The binder covered a mostly helical surface of Ribonuclease 3 from Sinorhizobium fredii, where nonpolar side chains lay among polar and charged ones beside a short loop.

Target sequence: MMKGRSLSAEDRARLETAIGYQFAEKERLDRALTHSSARNARASNYQRLEFLGDRVLGLCVAELLFQTFLDANEGELSVRLNQLVSAESCARVADELSLHEYIRTGSDVKKITGKHMMNVRADVVESLIAAIYLDGGLEAARRFVLRHWTDRAASADGARRDAKTELQEWAHAKFGAAPRYRTDDRSGPDHDPRFTVTVEVDGIAPETGTDRSKRGAEQIAAMRLLEREGVWQKRSAGN

Starting minibinder, 68 residues: SQKEREALMKKEMEELKDRLIAAGARPAEFLKIMAAKAKELRVKYNLPLEEASDIFVEMRAKYLEAMQ

Co-folded model of the target and the binder:
Amino acid sequence: MMKGRSLSAEDRARLETAIGYQFAEKERLDRALTHSSARNARASNYQRLEFLGDRVLGLCVAELLFQTFLDANEGELSVRLNQLVSAESCARVADELSLHEYIRTGSDVKKITGKHMMNVRADVVESLIAAIYLDGGLEAARRFVLRHWTDRAASADGARRDAKTELQEWAHAKFGAAPRYRTDDRSGPDHDPRFTVTVEVDGIAPETGTDRSKRGAEQIAAMRLLEREGVWQKRSAGN
Amino acid sequence: SQKEREALMKKEMEELKDRLIAAGARPAEFLKIMAAKAKELRVKYNLPLEEASDIFVEMRAKYLEAMQ
Repeated sequence: MMKGRSLSAEDRARLETAIGYQFAEKERLDRALTHSSARNARASNYQRLEFLGDRVLGLCVAELLFQTFLDANEGELSVRLNQLVSAESCARVADELSLHEYIRTGSDVKKITGKHMMNVRADVVESLIAAIYLDGGLEAARRFVLRHWTDRAASADGARRDAKTELQEWAHAKFGAAPRYRTDDRSGPDHDPRFTVTVEVDGIAPETGTDRSKRGAEQIAAMRLLEREGVWQKRSAGN
Repeated sequence: SQKEREALMKKEMEELKDRLIAAGARPAEFLKIMAAKAKELRVKYNLPLEEASDIFVEMRAKYLEAMQ
């Protein structure tokens, strides 16, 4: 349900509890939640908050990665950073906070669909981070980022997205060959599909992966091949 | 009550934190194991995501201080 006005005291308190920060200047929170379509004269203010929040998020996540992955080189840290600060990741945080209930948009909302709505949610998260930073300082912003990104940093999702690229480079270097992917099977209901994909590299046995998406299945197949061939360290049993 | 459930989760998380410190877990291994446990315990004790995340982040902060 879209809100076209300032937050009620009850809604503000609920959101502040969810984000773990109580704004000293109430207008900062309202502004961070206001999409440019809702504010004709001041649309640039929202975009400037997003600009700042992008950098604050990047700093805080970079700190988290630096302190966590002591053996990772700069390249691996950069890949993990890019995944964690992506629009998709920010939109997932927005969804966990149910920010759609609080975001203010204008009559132009009817013209924004699909991918555009994901970007709006992601932008508001960055604007929210900037608002927290300006209101409470870096420590307040870091606490918010840690609350919502620490578990994501522990996830293996970043490694999955890079597996196809690493396999391509490794296969080229070792065998002068490119990996080839084929979809073997699609099963399950339309709302919960399963794709099974086989990856082949000339000179070695193929490997398979299964996931809810074709691209996800390809990543799993590549990851399993890299682990089998000793290019990547094997993950815990039960994968 | 929710306060009681939070205390139970925090106790289990602190016990695991102490075992991982004693075992010499490095930060990546610590984060991975504790994140998985936090997800398990959030469901077990029916706690809000935000409260479980705060407990997890607190345990990480204590781990980092112990490693100094």

All structures and changes in binding described here were computed, not measured.

Helix 2 of the binder and the preceding loop met target residues T68 to D71 and D151 to A154. Helix 3 lay against target L64, Q67 and the stretch from L146 to D151. Each mutant was made from the baseline, the best design up to that point, and compared with it.

The first mutant was L31T/E50L. Binder L31 had rested against target T68, A153 and A154, and binder E50 against target R147. This mutant was predicted to bind far more weakly than the baseline. No reliable complex emerged, so contacts could not explain the result, and neither substitution could be blamed alone.

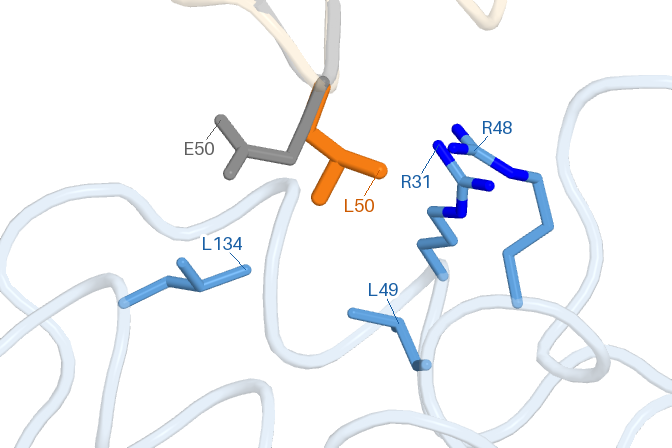
E50L, with the old binder superimposed on the new pose, showing the old side chain in gray, the new in orange, and target R31, R48, L49 and L134 in blue. The close-ups each come from a single predicted structure, whose polar contacts are dashed; only those that persist from model to model count as bonds in the text.

R60F replaced a helix 3 arginine that lay against target L64 and hydrogen-bonded to Q67. In the model it probably disfavored complex formation. Phenylalanine kept the packing but lost the hydrogen bond, and the salt bridge from binder K39 to target D151 also disappeared. Either loss may have mattered.

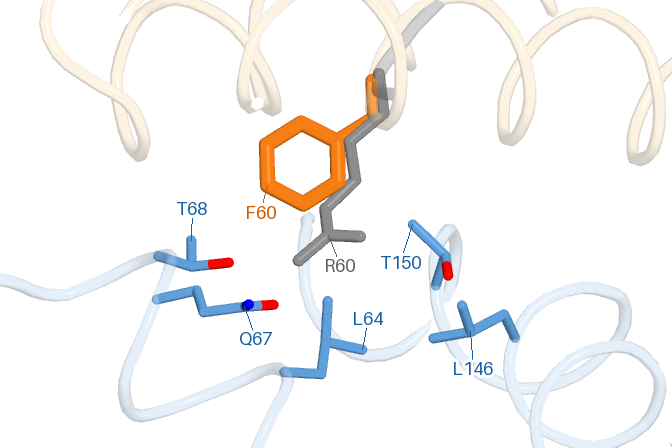
R60F with target L64, Q67, T68, L146 and T150.

R60Y/L64Y changed the same arginine along with the binder's own L64, which only grazed target Q67. Recognition was predicted to deteriorate sharply. The binder could not be placed with confidence, leaving the cause unresolved.

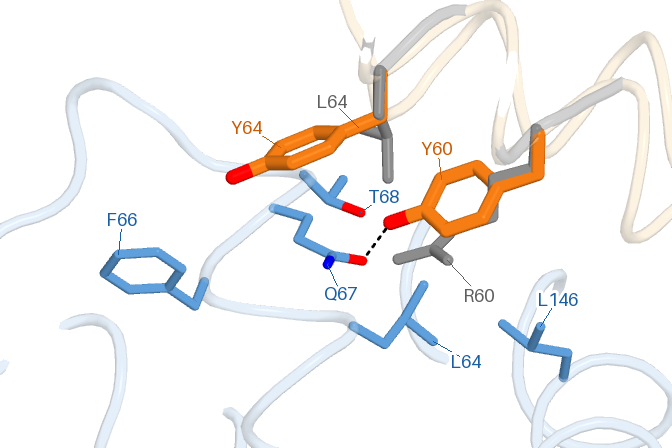
R60Y/L64Y with target L64, F66, Q67, T68 and L146, the old binder superimposed on the new pose.

F56L altered a helix 3 residue seated against target T150 and D151. This mutant was predicted to bind far more strongly and became the baseline. Leucine kept both contacts, while binder A28 gained packing against target T68. The smaller, nonaromatic side chain may have let the binder settle more closely.

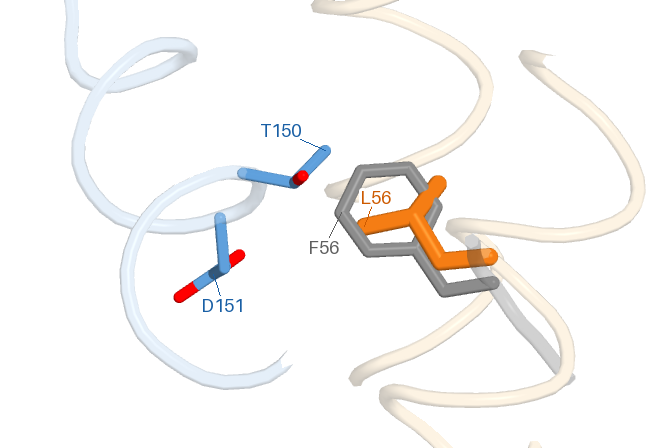
F56L with target T150 and D151.

K32G removed a helix 2 side chain that only brushed target A154. The substitution was predicted to disfavor complex formation. The faint contact remained, but binder K39 lost its salt bridge to target D151, and binder E50 its packing against target R147. Glycine tends to loosen helices, which might explain these distant effects.

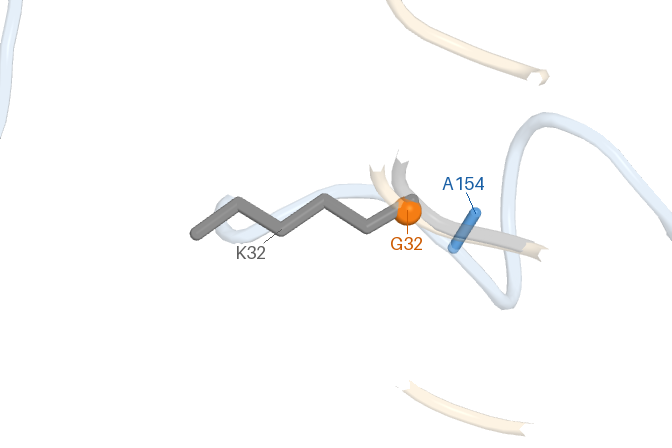
K32G with target A154.

In R26K/L56H, the binder's loop arginine had formed a salt bridge with target D71, and its leucine had touched target T150 and D151. Recognition was expected to deteriorate. Binder K26 made no lasting contact, H56 hydrogen-bonded to target D151, and binder K39 lost its bridge to that aspartate. The lost charge pairs may have outweighed the gains, which included packing of binder L31 against target A153, but the substitutions were not tested separately.

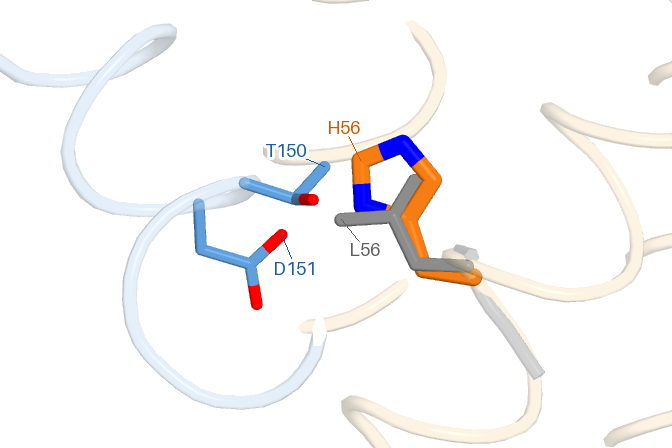
L56H with target T150 and D151.

K39R/R60F changed the lysine paired with target D151 and the arginine touching target L64 and Q67. This mutant was predicted to bind about as strongly as the baseline and was not kept. Binder R39 preserved the salt bridge, F60 lay against target L64 and T68, and binder L64 met target Q67. Added packing may have offset the lost hydrogen bond.

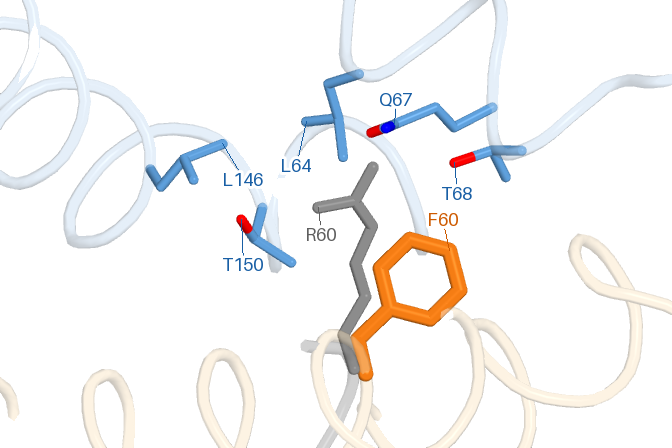
R60F with target L64, Q67, T68, L146 and T150.

K32G/A38K combined two helix 2 substitutions, at a lysine that skimmed target A154 and an alanine without a persistent contact. The pair was predicted to favor complex formation and joined F56L in the baseline. Binder G32 still skimmed A154, while K38 took over from K39 as the salt-bridge partner of target D151. Since K32G alone had been unfavorable on the same baseline, the benefit was attributable to A38K, perhaps because it placed a charge within easier reach of the aspartate.

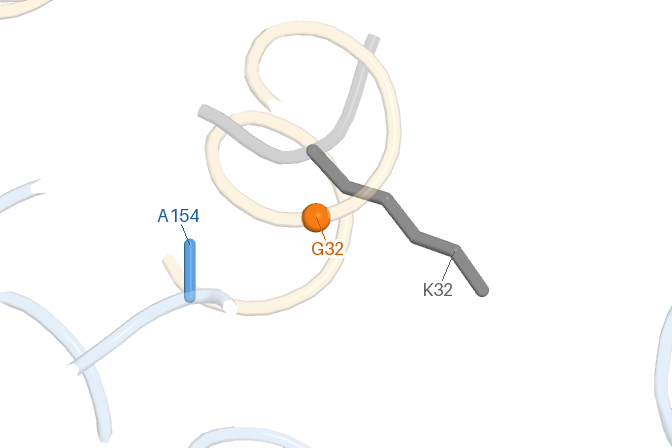
K32G with target A154.

K39R/R60F was then made on this baseline, where binder K39 scarcely reached target D151 and binder R60 still engaged target L64 and Q67. Predicted recognition continued essentially unaltered, and the baseline stood. Binder R39 bridged to target D151, F60 touched target L64 and T68, and binder R26 reached target S236 and N239. These new contacts brought no evident net benefit.

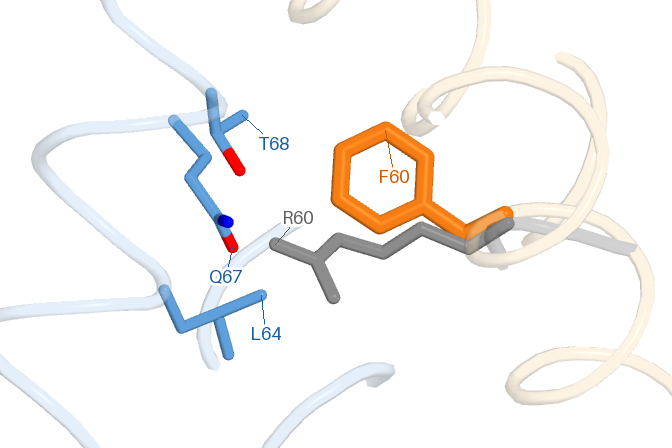
R60F with target L64, Q67 and T68, the old binder superimposed on the new pose.

N46D changed a binder loop residue that had no stable contact with the target. This mutant was predicted to bind about as strongly as the baseline and was set aside. Aspartate also stayed clear, so its charge presumably lay too far away to matter.

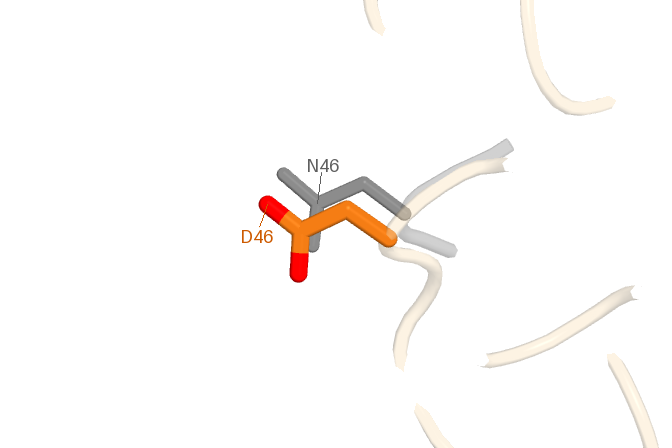
N46D, with no target residue near enough to draw.

In K39R/E50G, the lysine had lightly touched target D151 and the helix 3 glutamate had leaned on target R147. The pair slightly favored complex formation in the model and was carried forward. Binder R39 both packed against D151 and bridged to it, binder K38 gained packing there, and G50 hardly reached R147. Closer enclosure of the aspartate was a plausible cause, although neither substitution was isolated.

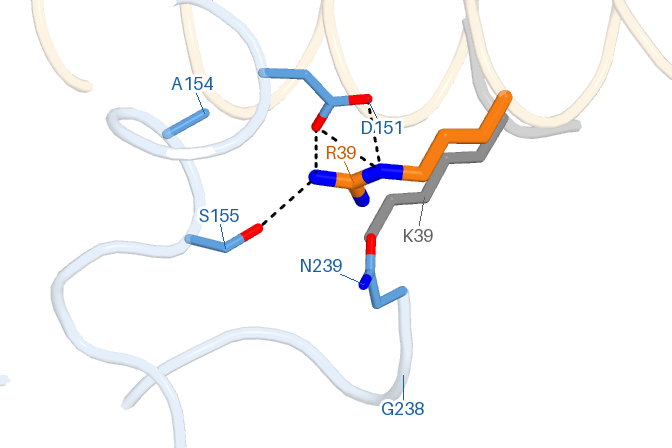
K39R with target D151, A154, S155, G238 and N239.

A35S/K38M replaced a helix 2 alanine in marginal contact with target D151 and A154, and the lysine that packed against and bridged to D151. Recognition was expected to stay about the same, so the baseline was retained. Serine only brushed target T150, D151 and A154, while methionine kept the packing without the charge. With binder R39 present, a second bridge to D151 appeared dispensable.

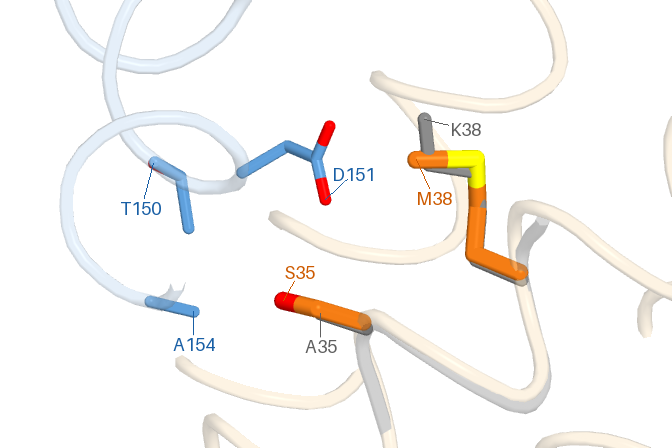
A35S/K38M with target T150, D151 and A154.

V57D altered a helix 3 valine resting on target L146. This mutant was predicted to bind more weakly. Aspartate still touched L146 and hydrogen-bonded to target T150 and the R147 backbone. However, binder A28 and L56 lost packing against target T68 and D151, respectively, and binder E29 approached the like-charged target E169. The new hydrogen bonds probably did not repay these changes and the cost of stripping water from a carboxylate.

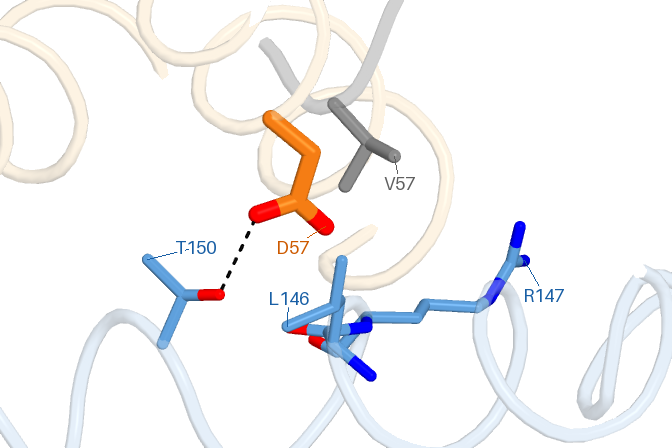
V57D with target L146, R147 and T150.

In A28Q/R60F, the helix 2 alanine had nestled against target T68 and F69, sharing a backbone hydrogen bond with T68, while the arginine had met target L64 and Q67. The pair left predicted complex formation about the same and was not adopted. Glutamine kept the backbone bond and F69 contact, lost the T68 packing and hydrogen-bonded to target R161. Phenylalanine touched target L64 and T68, and binder L64 met target Q67. Gains and losses may have balanced.

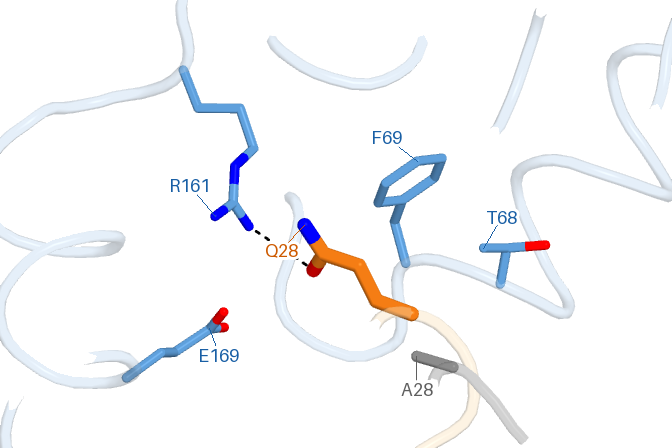
A28Q with target T68, F69, R161 and E169.

S53N changed a helix 3 serine lying against target R147. Recognition was predicted to improve slightly, and the substitution was kept. Asparagine retained the packing and added a hydrogen bond to the R147 backbone, probably helped by its longer reach.

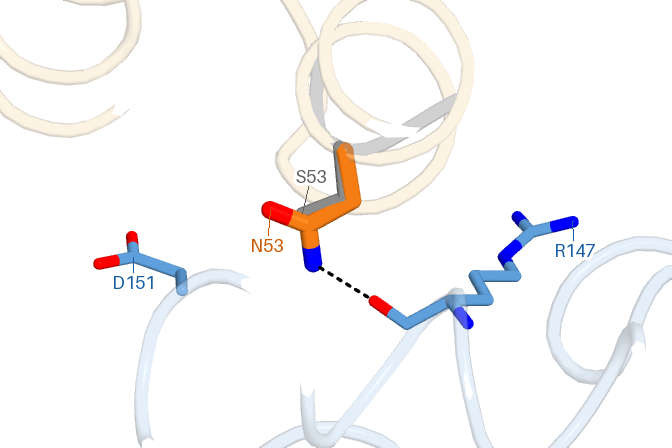
S53N with target R147 and D151, the old binder superimposed on the new pose.

The best design overall thus carried K32G/A38K/K39R/E50G/S53N/F56L. It had a confidently modelled interface and was predicted to bind far more strongly than the starting design.

Final sequence: SQKEREALMKKEMEELKDRLIAAGARPAEFLGIMAAKKRELRVKYNLPLGEANDILVEMRAKYLEAMQ

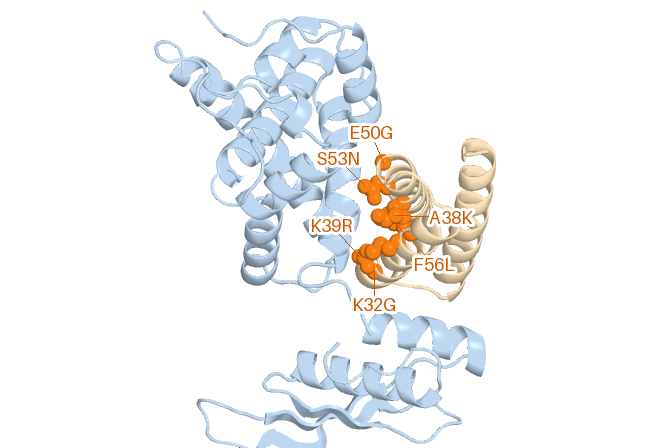
The whole final complex, with the target in pale blue, the binder in pale orange and side chains that differ from the start as orange spheres.

For this target, the predictions favored compact nonpolar packing flanked by positive charge. Binder position 56 did best with leucine against target T150 and D151, and position 57 preferred valine to aspartate against target L146. Target D151 was best served by a basic side chain at binder position 38 or 39, and asparagine at 53 offered a small gain at target R147. The rest of the interface relied largely on unchanged binder residues: P27, A28 and L31 around target T68, R26 paired with target D71, D54 paired with target R147, and R60 beside target L64 and Q67. Phenylalanine at 60 was tolerated in some combinations but showed no advantage. The predictions argued against phenylalanine at 56, aspartate at 57, glycine at 32 on its own, and changes that left target D151 without a salt bridge.